The target was an EVE domain-containing protein from Actinomycetota.

Target sequence: MTRTWVLVASRDHARRGLAEGFVMANHGKRAPVARMSVGDRVLIYSPTTTYPKGEPLRAITFAGEVTGEGPEPSTVIEGGWRRAAALREVEPIPLAEVKDHLPTSRIRFGFFELPDDDAAAIWRLLPS

Starting nanobody (VHH), numbered sequentially rather than by an antibody scheme: QVQLQESGGGLVQAGGSLRLSCTTSGFTFEHYFLSWFRQAPGEEREFVGRISGFVGYTRYADSVKGRFTISRDNAKNTFYLQMNSLKTEDTAVYYCAAGEDADRPDYWGQGTQVTVSS

Folding the sequences together gives this model.
Amino acid sequence: MTRTWVLVASRDHARRGLAEGFVMANHGKRAPVARMSVGDRVLIYSPTTTYPKGEPLRAITFAGEVTGEGPEPSTVIEGGWRRAAALREVEPIPLAEVKDHLPTSRIRFGFFELPDDDAAAIWRLLPS
Amino acid sequence: QVQLQESGGGLVQAGGSLRLSCTTSGFTFEHYFLSWFRQAPGEEREFVGRISGFVGYTRYADSVKGRFTISRDNAKNTFYLQMNSLKTEDTAVYYCAAGEDADRPDYWGQGTQVTVSS
């Protein structure tokens, strides 16, 4: 069954993932990306435009698909882990538009699974 | 109503090429995984390949890697299977399919026969 994961990253960090074909969670922890399966979907929520200090953004900024079979060493953080993924940058979808499906209490954890109905509702807002 | 219709099947000599089309309606490509399957007489339906609707990532069965290519044309609501270097063992009814789950299509076409002669 295809699952949907929310990952928290500044837009500039997520753009690096788009360019190099990966996602990372929780500053490069292995366990989050090890839970993913090939074909799983990802949504990236960006609190800010850049890290560590940038303009507030608070929006979904990327969506994509897990392509790698398992975690691999990060090229960004020494001792960190990433997962191969294909991403697409989207016109930002403000949190206010998806808050009924994207629980803000979970965002502080930086990585979590969405229930299928919530994921489908957000996914339908993505551009054609 | 969701509809998928294959076309482009037929008879082709081994070593030849054929392009199948799957014309779709009733859903948005970007929300679905778009797949090709095939079934030879007396065998179970087998996965051939898939293109994810949103990012366009493709994945193929080992038996067809390097010979078959999936592509799409969003403007025409159509995706394709380009089959090159065909072998007699590629003879089958080919089905296109679409679904929100990568591994379990929700919708199927009626199938188109591909016959590869030696």

All structures and effects on binding were computed, not measured.

The first variant, H31I+Y57M, altered CDR1 and CDR2 of the starting binder, which had no reliable pose from which to read contacts. It scored below the start. Its placement was also uncertain, leaving the decline unexplained.

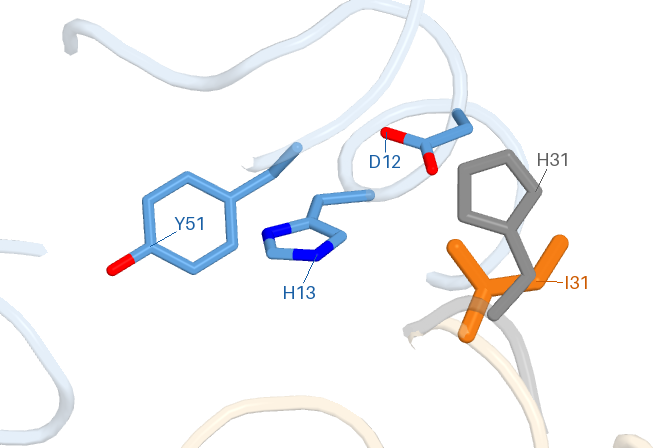
H31I near target D12, H13 and Y51, with the old binder superposed on the new pose (old side chain gray, new orange, target residues blue). Only one of the repeated predictions is pictured each time, with dashes for its possible hydrogen bonds; only those that persist from model to model count as bonds in the text.

Y32R replaced a CDR1 tyrosine, whose partners were likewise unknown, with a positively charged residue. Computed binding went down, and no dependable pose emerged.

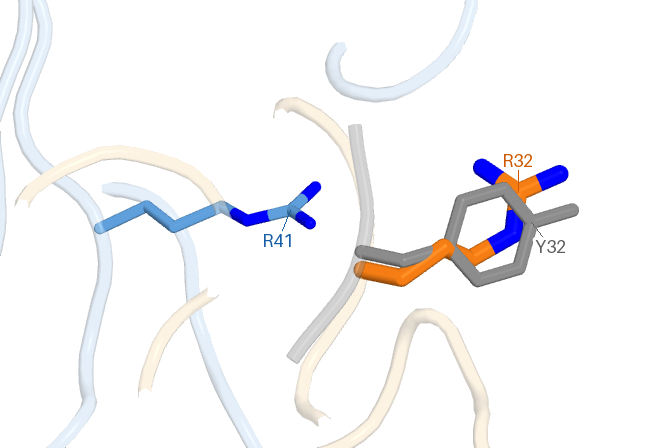
Y32R beside target R41.

E30D+A102V shortened an acidic side chain in CDR1 and enlarged a small one in CDR3, neither with assignable contacts. The modelled interface deteriorated. Its geometry remained unresolved, and neither replacement could be singled out.

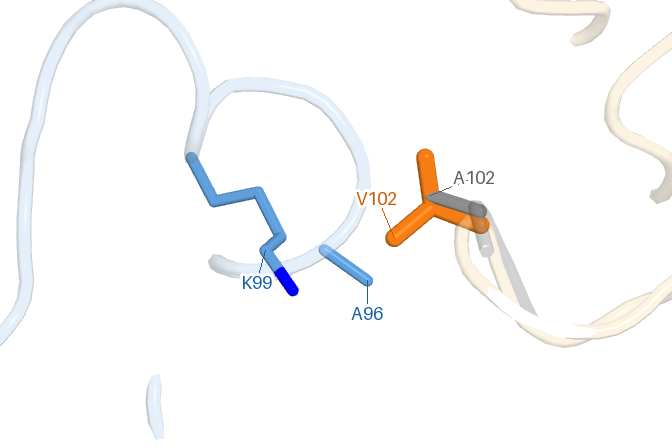
A102V near target A96 and K99, with the old binder overlaid on the new pose.

D101T removed a CDR3 carboxylate with no established partner. This variant scored below the starting design and offered no trustworthy structure to show why.

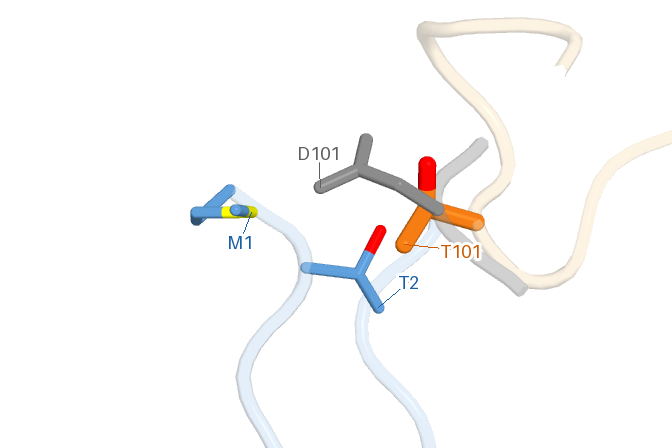
D101T beside target M1 and T2.

T28N+D101T combined that replacement with one at a CDR1 threonine, also without known contacts. Computed binding again fell. The pose was still uncertain, and the start remained the best design so far.

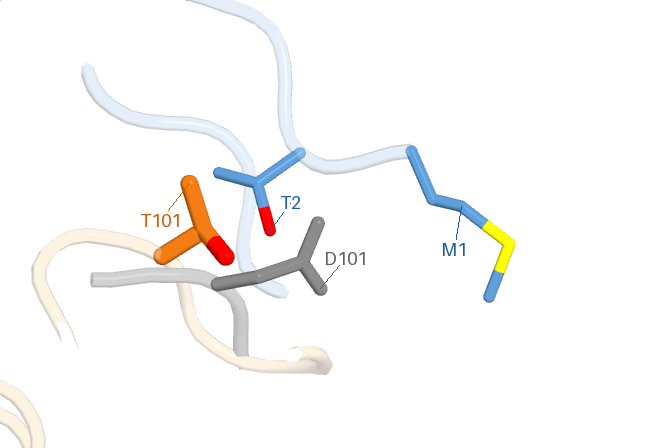
D101T in the double variant, with target M1 and T2.

E30S exchanged the CDR1 glutamate, its surroundings still undefined, for a small neutral residue. The modelled interface improved greatly, and the replacement was carried forward. The binder now adopted a well-defined pose, with S30 against the target's C-terminal S128. Removing bulk or negative charge near the end of the target chain may have let the loop settle.

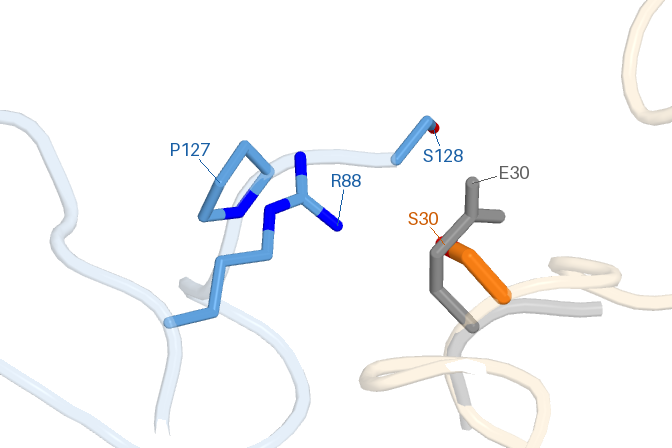
E30S with target R88, P127 and S128.

On the E30S background, V55F enlarged a CDR2 valine that rested against target A86 and L87. Computed binding dropped sharply. The binder could no longer be placed reliably, suggesting that this patch of strand had room for a compact hydrophobic group but not a phenyl ring.

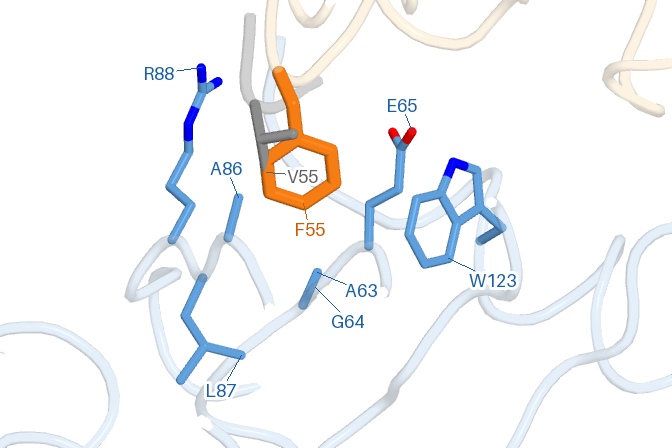
V55F among target A63, E65, A86, L87, R88 and W123.

F33Y+E100D altered a CDR1 ring that lay against target R41 and a CDR3 glutamate that only grazed the same arginine. The variant scored above E30S alone and became the best design so far. Binder Y33 hydrogen-bonded to the target's G39 backbone and contacted its R41 and E65, while binder D100 formed salt bridges with target R41 and R124. The binder's H31 backbone also gained a hydrogen bond to target W123. Both the added hydroxyl and the repositioned carboxylate could have helped, but their effects were not separated.

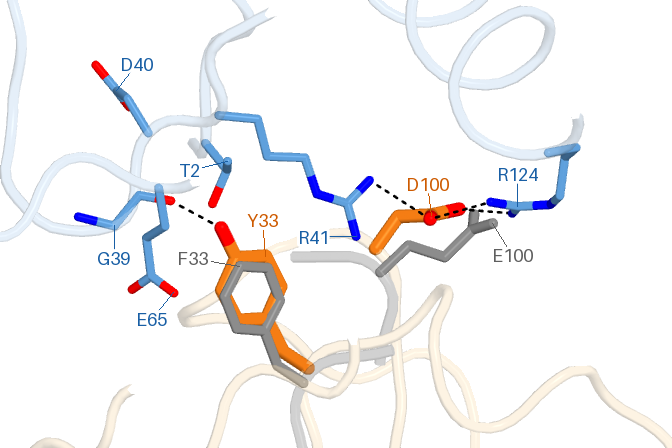
F33Y+E100D with target G39, R41, E65 and R124.

D101L put a hydrophobic residue in place of the aspartate that touched target M1 and hydrogen-bonded to the target's T2 backbone. The modelled interface deteriorated severely. Leucine made only marginal contact with either residue. Although binder D100 and D103 gained hydrogen bonds, the salt bridge from binder R59 to target E69 was lost, as were the contacts of H31 with target W123 and Y33 with target E65. The target's N-terminus probably favored a carboxylate acceptor, consistent with the earlier D101T result.

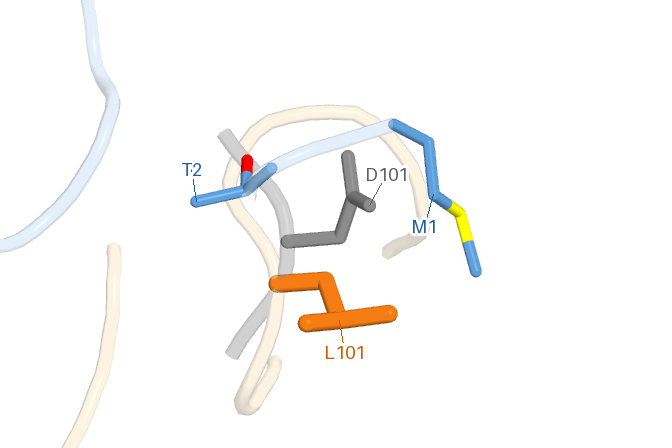
D101L beside target M1 and T2.

Y57W enlarged the CDR2 aromatic residue lying across target E65 and T67. It scored far below the best design so far. No convincing pose remained, perhaps because the broader indole did not fit where tyrosine had.

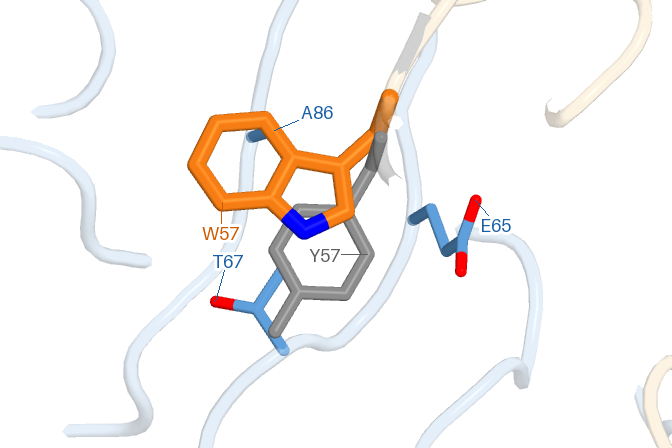
Y57W with target E65, T67 and A86.

A102V, now on its own, changed a CDR3 alanine whose backbone hydrogen-bonded to target T2. Computed binding went down. That bond survived and binder V55 reached target G64, but binder D100 lost its salt bridge to target R41, H31 its bond to target W123, and Y33 its contact with target E65. The branched side chain may have shifted the loops away from these partners.

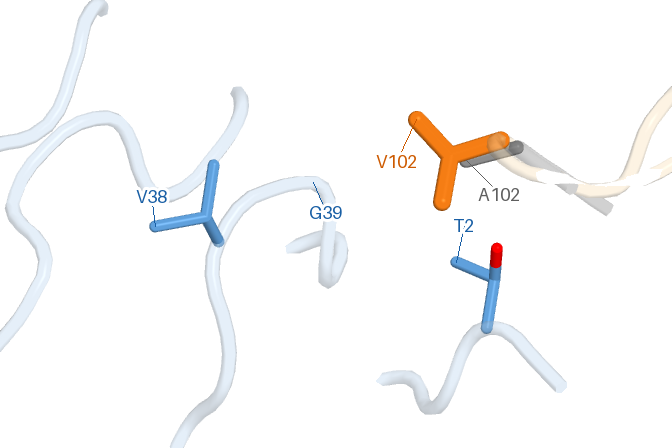
A102V near target T2, V38 and G39.

Y57D substituted a short acid for the ring that covered target E65 and T67. A large fall in computed binding followed, and the pose became indeterminate. Lost ring packing and repulsion from target E65 were plausible causes.

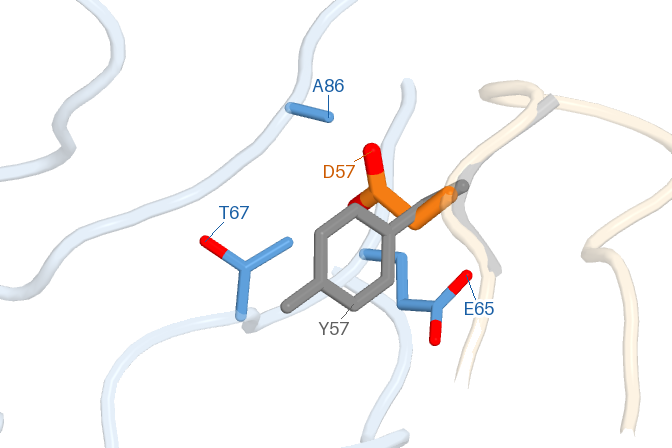
Y57D, superposed on the earlier design's pose, with target E65, T67 and A86.

Y32K replaced the CDR1 tyrosine that now leaned on target R124. The modelled interface improved, and the replacement was kept. Lysine itself only brushed target R41, but binder H31 gained packing against target L126 and a hydrogen bond to the target's P127 backbone, and binder A102 met target G39. In exchange, binder S30 and H31 lost their respective bonds to target P127 and W123, and F54 left target V90. The benefit probably came from this rearrangement rather than from positive charge alone, since Y32R had lowered computed binding, albeit in the starting background.

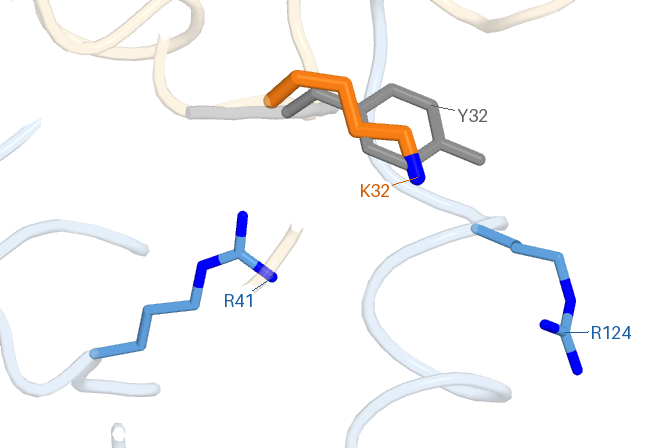
Y32K with target R41 and R124.

Y57H introduced a smaller ring where tyrosine, in the K32 design, contacted target T67. This variant scored below its parent. Histidine touched target E65 and T67, and binder S30 and F54 regained their former contacts. However, binder H31 lost its bond to target P127, while D101 and A102 lost their packing on target M1 and G39, respectively. Alongside Y57W and Y57D, this suggested that a modest ring preserved the pose, with tyrosine fitting best among those tried.

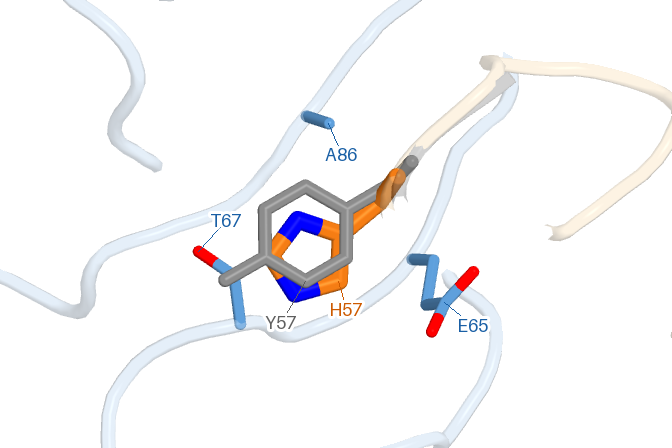
Y57H with target E65, T67 and A86.

F29L changed a CDR1 phenylalanine that had no persistent contact with the target. Computed binding was essentially unchanged, and F29 was retained. Leucine also stayed out of the interface, which probably explained the tolerance. The hydrogen bond to target P127 passed from binder H31 to S30, and binder F54 touched target V90.

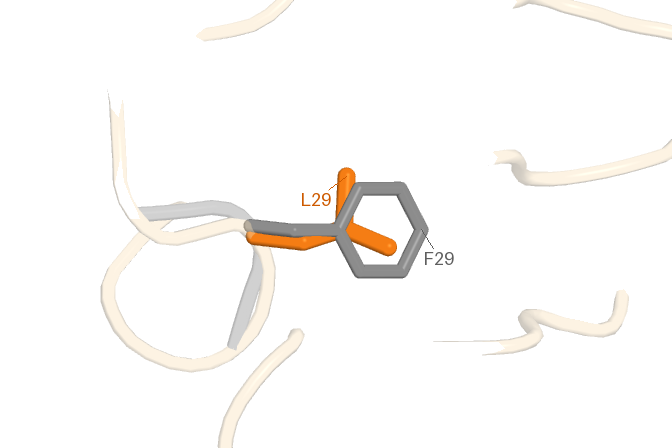
F29L, with no target residue close enough to be drawn.

S30L+D100Q replaced the serine next to target S128 and the aspartate that, since Y32K, only skimmed target T2 and R41. The modelled interface deteriorated greatly, and no reliable pose was found. Crowding at the target's C-terminus, loss of negative charge near its R41, or both could have been responsible.

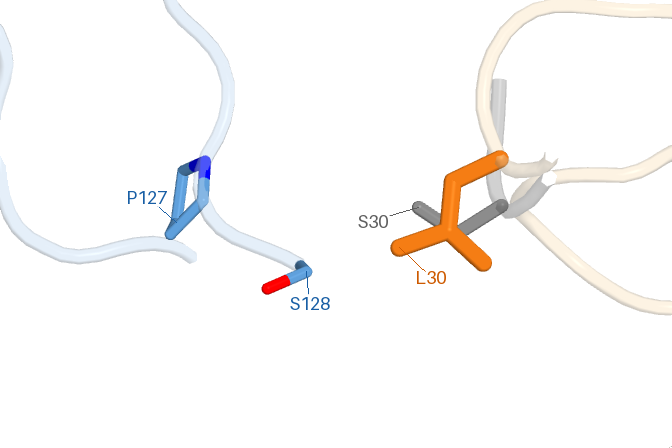
S30L beside target P127 and S128.

S30V+D100I placed branched hydrophobic residues at the same sites, where serine met target S128 and aspartate lightly touched target T2 and R41. It scored far below the best design so far. The new residues kept similar contacts, and only the packing of binder A102 against target G39 disappeared, so the contacts did not account for the size of the drop.

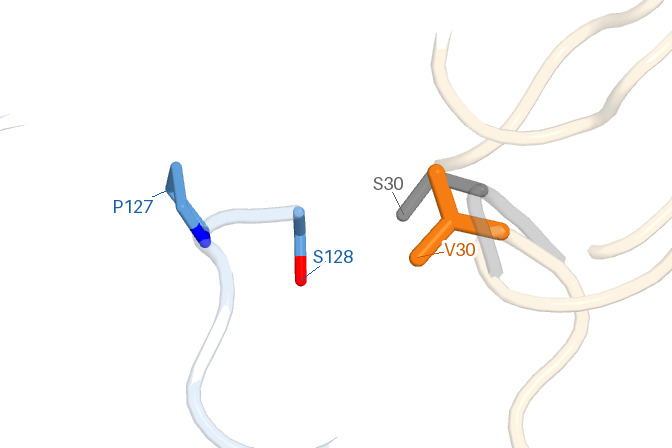
S30V beside target P127 and S128.

The best design overall carried E30S+Y32K+F33Y+E100D and scored far above the start, with a confidently predicted interface.

Final sequence: QVQLQESGGGLVQAGGSLRLSCTTSGFTFSHKYLSWFRQAPGEEREFVGRISGFVGYTRYADSVKGRFTISRDNAKNTFYLQMNSLKTEDTAVYYCAAGDDADRPDYWGQGTQVTVSS

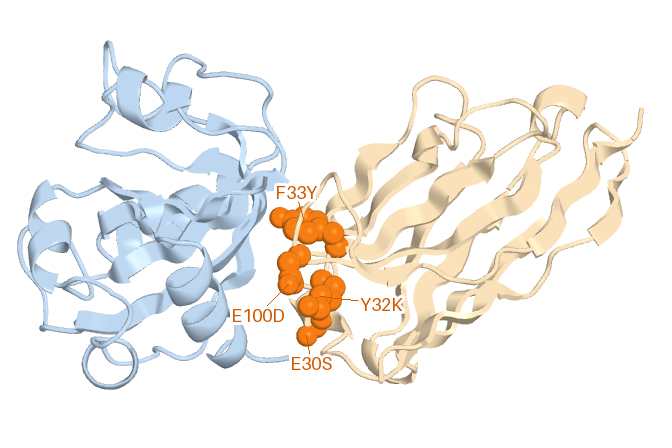
The final complex, with the target pale blue, the binder pale orange and the side chains of E30S+Y32K+F33Y+E100D as orange spheres.

Taken together, the predictions favored a binder that engaged both ends of the target chain and the nearby strands. At the target's C-terminus, they favored a small, neutral serine at binder position 30, with H31 lying against target W123, R124 and L126. Lysine was preferred to tyrosine at binder position 32, apparently indirectly. Binder Y33 and D100 were favored as a pair, placing a hydrogen-bonding ring and a short acid near target R41, although the acid's salt bridges did not persist in the final model.

Along the strands, the preferred CDR2 had a compact valine at position 55 against target A86 and L87, and tyrosine at 57 against target T67. Binder S52 hydrogen-bonded to target E65, F54 nestled among target A63, R88, W123, L126 and P127, and R59 paired with target E69, though these binder positions were never varied. At the target's N-terminus, the predictions favored aspartate at binder position 101 and a small alanine at 102, both hydrogen-bonded to target T2.

The replacements predicted to be best avoided were a bulky ring at binder position 55, tryptophan, aspartate or, less severely, histidine at 57, loss of the carboxylate at 101, valine at 102, and larger uncharged residues at 30 and 100 together.